The starting design is a 63-residue minibinder with three helices, set against a probable nicotinate-nucleotide adenylyltransferase from the Cyanobacteriota/Melainabacteria group.

Target: MIFHYATKTGPIESGGCSMTQKLALLGGTFDPVHIGHLCMAEWVQQSLDLDRVLFVPAAVPPHKAHMITPAAQRLEMLQLAIAGNPGFEISQIELQREGPSYTLHTLQAMRQLLPVAELWWVIGLDSLLSLHSWYGYEQFPNYARLAVIPRPGALSLGADLDSYLASRLPAFVGHLDWVEMPRLEIASSAIRARLTQGLSCRYLLPPPVWEYLLAQGLYGARR

Starting design: MSLDEFLDDINPEDFQLDEKFIEEIVENQKEKGKLDPGKSQEELLEELRESLEEFLKILKKYQ

The predicted pose of the binder on its target:
């Protein structure tokens, strides 16, 4: 099969604490983190039977620092968002690296830290359709599989979707897992815009993140 | 707007690719710091346009 549809994957090998960890890497700016991100992480972890999901906040290029919330605040919101979930962790690997946050470099660094782990890089459809323009994308399968969140109905395209992906992303044949989840129309940019207008986003974020956002006055939010 | 948000809102039979939309997606990907720095803006736009056009042809077959 060219591209795997993840529905029932369970480890059959050694019990409980496997010697080989299965980890998803969920990259993003998280400005702010929201319920959509958490849902993606939860569904990927369960659908692929993974041990953990690592949230990987991106570094901000210095010339754009005034346009993006500082890394310390984005990190604090992530910590608040995942608090109490032992399956979710944060990797600061991109924040601790100088230069651009190229995914290839992140995967290479993660492989050095975790030589034997099985890794999945989580992306949505928009990233998949533009993946061939990413720096070093042909090398990604050397380090990780893709966990791809399709839009509803995309998998009904069947062999035509498989042929399209094999033609445009041949390096990923056999290295891509589809993960279906409910469609949540939540975007960080929409949250920022709504808050700038003085409108509430209270239930689009975990309560501790919402309270932190208000306390810090992020995005123009006011009590 | 993300490409996911855009694809939610289109009817493939009515869709035509707007150059401003493609530019917006490329710029969003640049902001994430992922795109190959060895590719020109023109190359990035053309690669995305080609990918979207082929994907939309597939969507139209299943309406």
């Amino acid at each position: 099969m060219i591209f795997h549809y993840a529905t029932k994957t369970g480890p059959i090998e050694s019990g409980g604490c496997s010697m080989t960890q299965k980890l998803a890497l969920l990259g993003g700016t998280f400005d702010p983190v929201h319920i959509g991100h958490l849902c993606m992480a939860e569904w990927v972890q369960q659908s692929l039977d993974l041990d953990r999901v690592l949230f990987v906040p991106a570094a901000v290029p210095p010339h754009k620092a005034h346009m993006i919330t500082p890394a310390a605040q984005r990190l604090e919101m992530l910590q608040l968002a995942i608090a109490g979930n032992p399956g979710f962790e944060i990797s600061q690997i991109e924040l601790q690296r100088e230069g651009p946050s190229y995914t290839l470099h992140t995967l290479q660094a993660m492989r050095q830290l975790l030589p034997v782990a099985e890794l999945w890089w989580v992306i949505g459809l928009d990233s998949l359709l533009s993946l061939h323009s990413w720096y070093g994308y042909e090398q990604f399968p050397n380090y990780a599989r893709l966990a791809v969140i399709p839009r509803p109905g995309a998998l009904s395209l069947g062999a035509d979707l498989d042929s399209y992906l094999a033609s445009r992303l041949p390096a990923f044949v056999g290295h891509l897992d589809w993960v279906e989840m409910p469609r949540l129309e939540i975007a960080s940019s929409a949250i920022r815009a709504r808050l700038t207008q003085g409108l509430s986003c209270r239930y689009l974020l975990p309560p501790p993140v919402w309270e932190y956002l208000l306390a810090q006055g992020l995005y123009g939010a006011r009590r | 707007m993300s490409l996911d948000e855009f694809l939610d809102d289109i009817n493939p039979e009515d869709f035509q690719l707007d150059e401003k939309f493609i530019e917006e997606i490329v710029e969003n990907q640049k902001e994430k710091g992922k795109l190959d720095p060895g590719k020109s803006q023109e190359e990035l736009l053309e690669e995305l346009r080609e990918s979207l056009e082929e994907f939309l042809k597939i969507l139209k077959k299943y309406q």

The first helix lies against target Arg151 and Arg183, the loop after the second runs along target Ser133 to Tyr135, and the third covers target Leu129, Leu157 and Tyr164. All structures and binding changes here are computed, not measured. Each design mutates the template, the best sequence so far.

Problem: Binder Glu5 grazes target Arg183, Leu7 touches Arg151, loop residue Pro37 rests on Tyr102 and Tyr135, and Ser51 hydrogen-bonds to Leu129 and Tyr164. What does Glu5Asn + Leu7Val + Pro37Val + Ser51Met do?

Solution: It is predicted to weaken binding. No reliable pose emerges, so contacts cannot identify the cause.

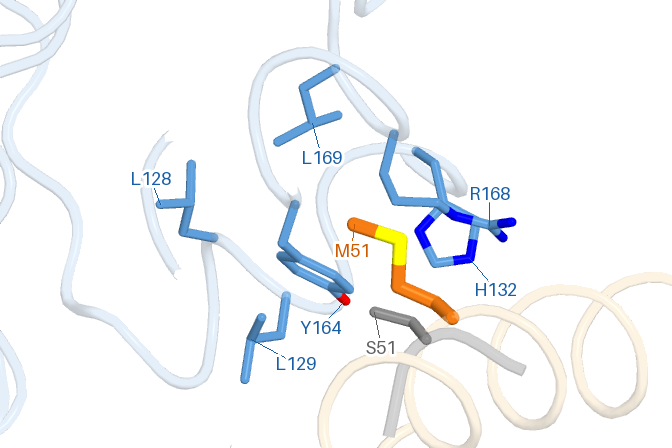
Ser51Met, old side chain gray and new orange, with target residues including Leu129, His132 and Tyr164 in blue. Here and below, any dashes link polar atoms that lie close in one sampled model; the text goes by what most predictions agree on, which may be fewer bonds.

Problem: Binder loop residue Lys39 hydrogen-bonds to the backbone of target His132. How does Lys39His + Ser51Val fare?

Solution: It comes out far behind in the prediction, its placement uncertain. Valine lacks serine's hydrogen-bonding hydroxyl, which may contribute.

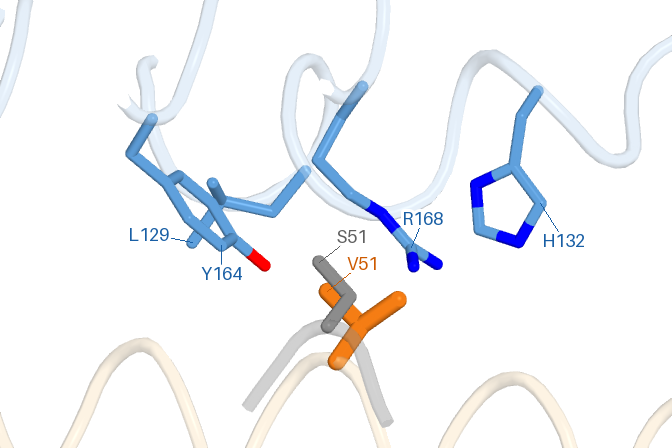
Ser51Val beside target Leu129, His132 and Tyr164.

Problem: Binder Glu27, in the second helix, has no lasting contact, while Phe55, in the third, touches target Leu125, Leu129, Leu157 and Tyr164. What about Glu27Ala + Phe55Leu?

Solution: The pair is computed to be unfavorable, with no dependable pose. Leucine may be too small for this hydrophobic patch.

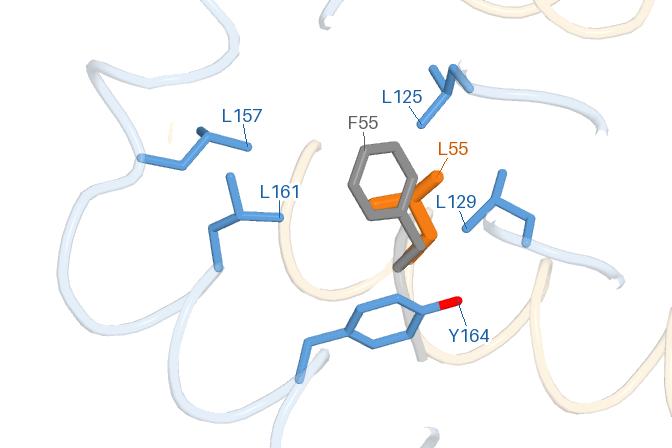
Phe55Leu among target Leu125, Leu129, Leu157 and Tyr164.

Problem: Binder Glu5 lies at the interface's edge, while loop residue Lys34 forms a salt bridge with target Glu94 and hydrogen bonds with Ser101 and Thr103. What follows from Glu5Phe + Lys34Ser?

Solution: The design is predicted to bind more weakly. Ser34 still meets target Trp134 and Tyr135, but those polar links vanish and the binder shifts. Serine probably lacks the necessary reach and charge.

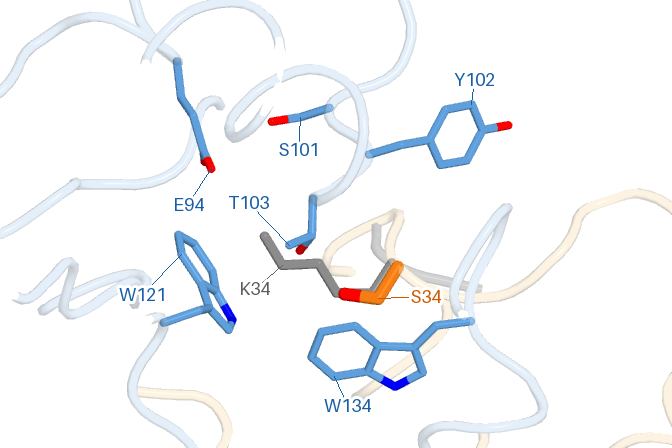
Lys34Ser near target Glu94, Ser101, Thr103 and Trp134.

Problem: On the binder's third helix, Glu47 hydrogen-bonds to target His132 and Ser133, and Glu54 leans on Tyr164. What if they change along with the loop, in Pro37Ser + Lys39Arg + Glu47Thr + Glu54Lys?

Solution: Predicted binding weakens sharply. Without a trustworthy pose, the cause stays open.

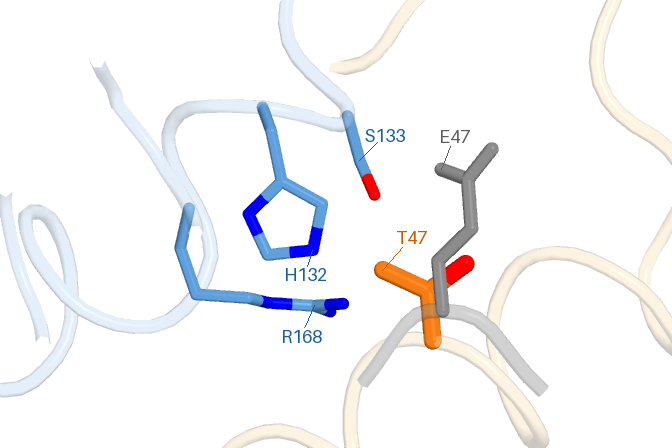
Glu47Thr beside target His132, Ser133 and Arg168.

Problem: Binder Leu7 rests on target Arg151, and third-helix Leu48 only brushes Leu129, Ser130 and His132. What does Leu7Arg + Leu48Trp bring?

Solution: The prediction is about level, and the template stays. Trp48 settles against target Leu129 and Ser130, but Arg7 leaves Arg151 and the binder shifts. Gains and losses may cancel.

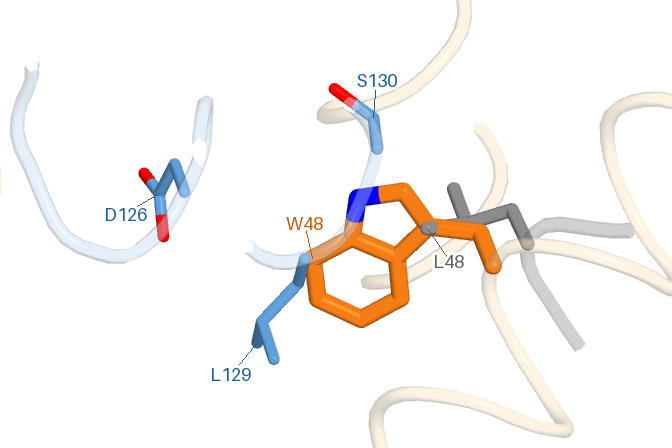
Leu48Trp with target Asp126, Leu129 and Ser130.

Problem: Binder Asp4, in the first helix, makes backbone hydrogen bonds with target Arg151 and Arg183 and sits near the like-charged Asp126. Pro37 touches two target tyrosines. How does Asp4Phe + Pro37Asn compare?

Solution: It comes out behind in the prediction. Phe4 contacts target Leu125, Asp126 and Arg151 without those hydrogen bonds, while Asn37 bonds to Tyr102 but leaves Tyr135. Either loss could matter.

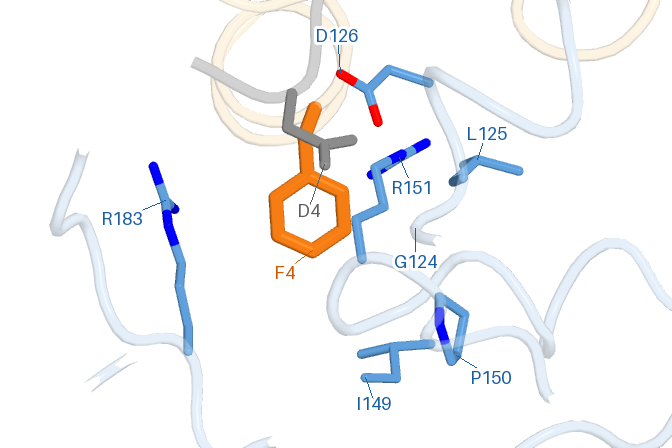
Asp4Phe near target Leu125, Asp126 and Arg151.

Problem: Binder Leu48 skims target Leu129, and Glu54 lies against Tyr164. What happens with Leu48Pro + Glu54Ile?

Solution: The change is computed to be unfavorable. Ile54 touches target Tyr164 and Arg168, while Pro48 makes little contact. Proline may strain the third helix.

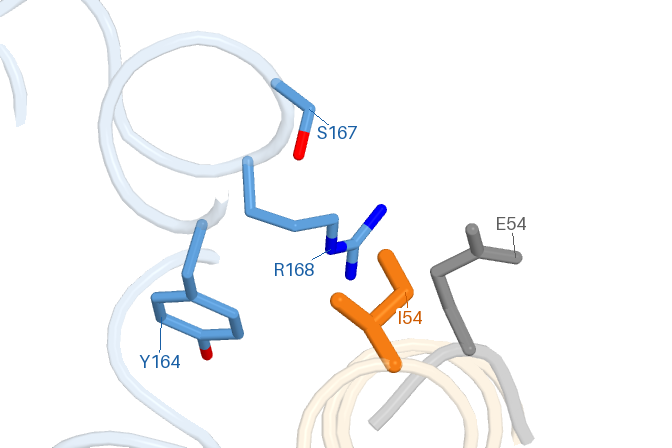
Glu54Ile beside target Tyr164, Ser167 and Arg168.

Problem: Binder Glu47 engages target His132 and Ser133, and Glu50, a turn along, just reaches Arg168. Where does Glu47Pro + Glu50Ala land?

Solution: Behind the template in the prediction, with no settled pose. Proline removes a polar side chain and could again disturb the helix.

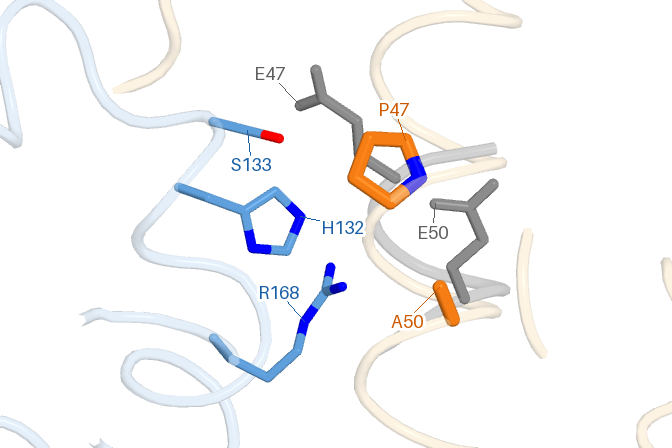
Glu47Pro and Glu50Ala with target His132, Ser133 and Arg168.

Problem: Binder Asp4 sits near target Asp126, and second-helix Glu31 grazes Lys64. What comes of Asp4Tyr + Glu31Ala?

Solution: This design is predicted to bind more tightly and becomes the template. Tyr4 nestles against target Leu125, Pro150, Arg151 and Arg183 and hydrogen-bonds to the Ile149 backbone, while Ala31 holds no contact. Tyrosine plausibly relieves charge repulsion while supplying a hydroxyl that phenylalanine lacks, though neither ring is tested alone.

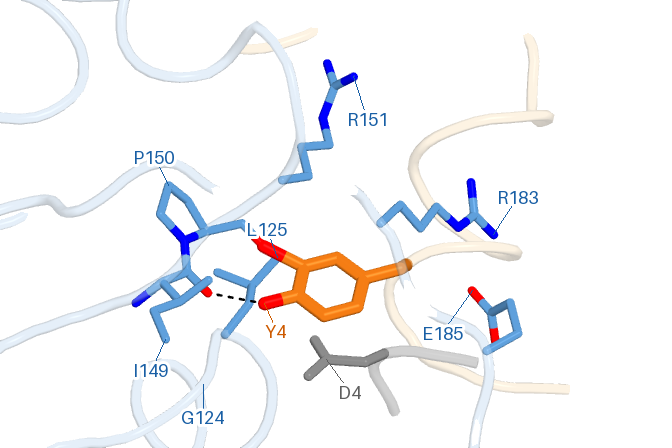
Asp4Tyr among target Leu125, Ile149, Pro150, Arg151 and Arg183.

Problem: Binder Gln29, in the second helix, now hydrogen-bonds to target Ser127 and Trp134, and Ser51 to Leu129, His132 and Arg168. Binder Asp36 pairs backbones with target Ser133, which Leu44 brushes. What does Gln29Phe + Asp36Val + Leu44Glu + Ser51Glu do?

Solution: It is computed to be strongly unfavorable and cannot be placed reliably. Lost hydrogen bonds at 29 or crowding at 51 are possible causes.

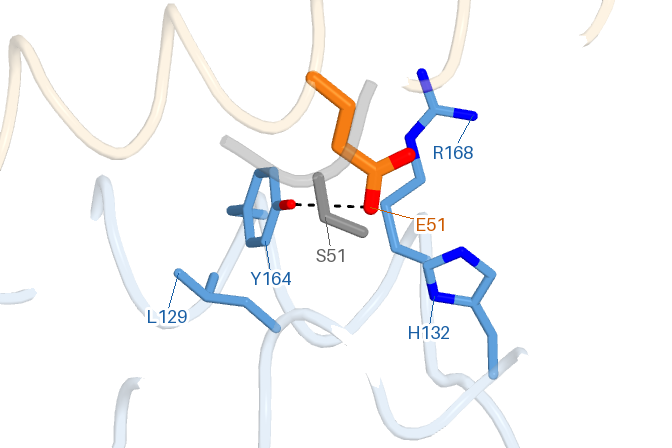
Ser51Glu near target Leu129, His132, Tyr164 and Arg168.

Problem: Binder Tyr4 fills the site by target Leu125 and Arg151. Along the third helix, Leu52 skims target Leu129, Glu54 touches Tyr164 and Arg168, and Lys61 pairs with Asp160. How about Tyr4Lys + Leu52Phe + Glu54Asn + Lys61Arg?

Solution: Much weaker binding is predicted. Arg61 keeps the salt bridge and Phe52 adds little, but Asn54 loses target Arg168 and Lys4 turns to Leu184 and Glu185. Vacating the tyrosine's site is a likely cost.

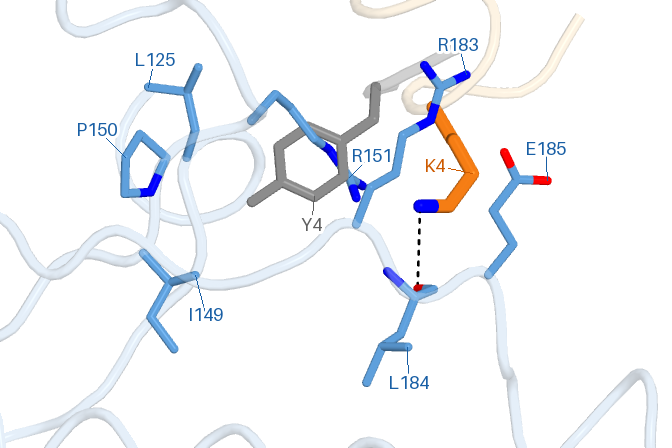
Tyr4Lys with target Leu125, Arg151, Leu184 and Glu185.

Problem: Binder Gln29 bonds to target Ser127 and Trp134, and Glu54 rests on Tyr164 and Arg168. What is the effect of Gln29Leu + Glu54Asp?

Solution: It falls far behind in the prediction. Asp54 gains a salt bridge with target Arg168, but Leu29 merely brushes Ser130. The glutamine's hydrogen bonds may be the greater loss.

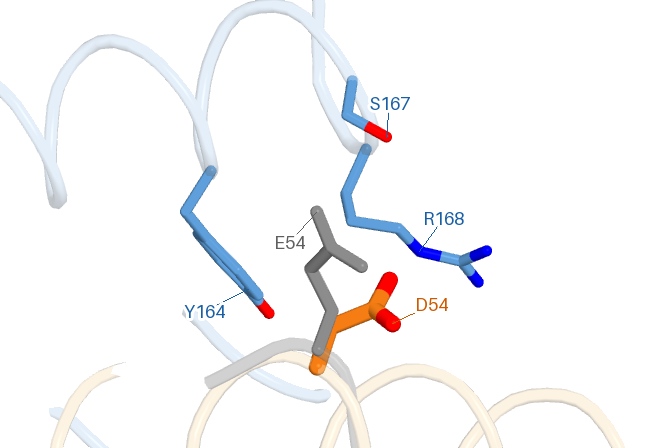
Glu54Asp beside target Tyr164, Ser167 and Arg168.

Problem: Binder loop residue Phe15 has no stable contact, and Glu50 now forms a salt bridge with target Arg168. Which way does Phe15Pro + Glu50Lys go?

Solution: It comes out ahead in the prediction, and both mutations join the template. Lys50 lies against target Arg168, whose salt bridge passes to binder Glu47. Pro15 stays off the target and might stiffen its loop, but the contacts do not clearly explain the gain.

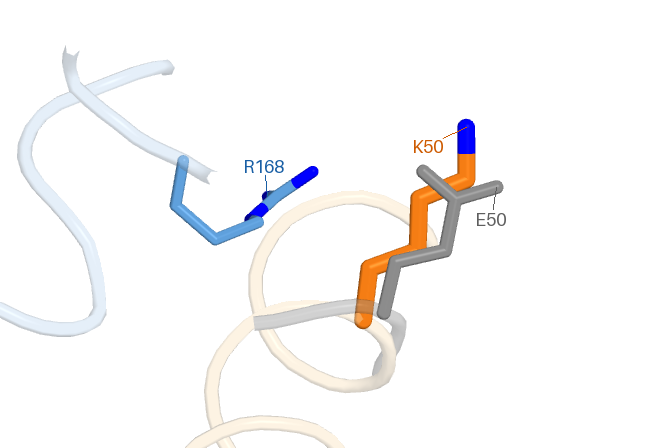
Glu50Lys beside target Arg168.

Problem: Binder loop residue Leu35 touches target Ser133 and Trp134. Tyr62, ending the third helix, contacts target Leu157 and hydrogen-bonds to Asp160. What does Leu35Phe + Tyr62Asn do?

Solution: It is predicted to weaken binding. Both new residues keep the same partners, leaving the reason unclear, although binder Gln29 loses its bond to target Trp134.

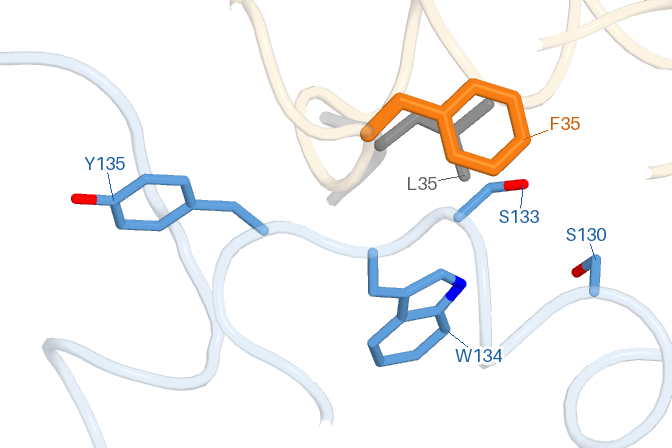
Leu35Phe near target Ser130, Ser133 and Trp134.

Problem: Binder loop residue Pro12 makes no lasting contact, while second-helix Lys32 forms a salt bridge with target Asp126 and a hydrogen bond with Ser127. What about Pro12Leu + Lys32Met + Leu35Phe + Tyr62Asn?

Solution: The combination is predicted to strengthen binding and becomes the template. Met32 and Phe35 both press on target Trp134, Phe35 also reaches Ser130, and Asn62 keeps its partners. Comparison with the previous design credits Pro12Leu + Lys32Met for the reversal. Since Leu12 has no steady contact, methionine's hydrophobic packing is the likelier reason.

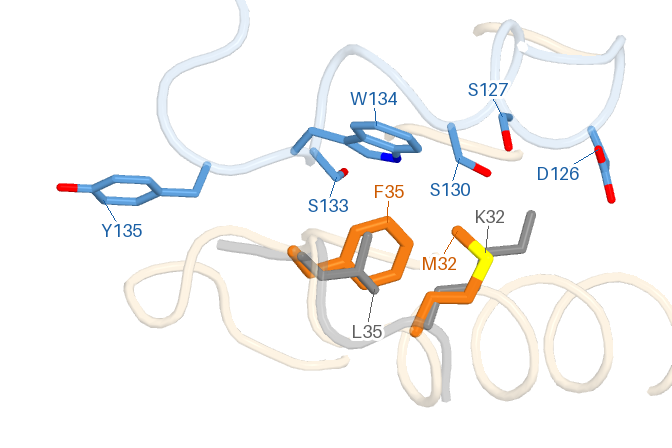
Leu35Phe and Lys32Met with target Asp126, Ser130, Ser133 and Trp134.

That design is the best overall, far ahead of the start in the prediction. It carries Asp4Tyr + Pro12Leu + Phe15Pro + Glu31Ala + Lys32Met + Leu35Phe + Glu50Lys + Tyr62Asn.

Final design: MSLYEFLDDINLEDPQLDEKFIEEIVENQKAMGKFDPGKSQEELLEELRKSLEEFLKILKKNQ

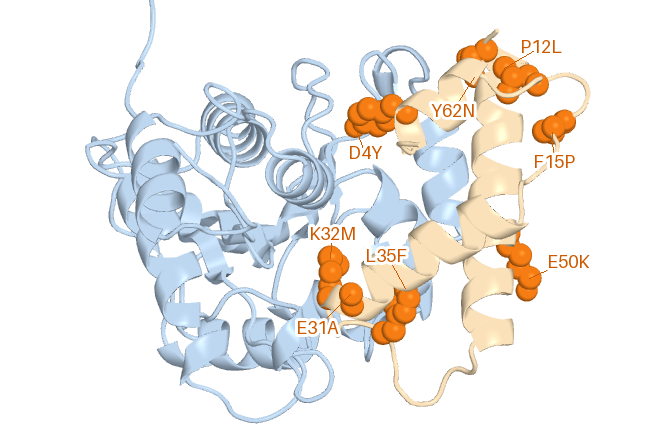
The final complex, target pale blue and binder pale orange, with side chains that differ from the start as orange spheres.

What does this target want? Mutations come in groups here, so preferences at single positions are inferences. On the binder's first helix, the predictions favor tyrosine at 4, against target Leu125, Arg151 and Arg183, with Asp8 pairing with both arginines. In the middle, they favor a hydrogen-bonding Gln29, a long, positive Lys34 reaching target Glu94, and hydrophobic side chains at 32 and 35 together on target Trp134. On the third helix, they favor an acidic Glu47 by target Arg168, a small, polar Ser51, and an aromatic Phe55 over target Leu125 and Leu129.

The predictions argue against lysine at binder position 4, hydrophobic residues at 29, a short side chain at 34, replacing Pro37 or Glu54, enlarging Ser51, and putting proline in the third helix.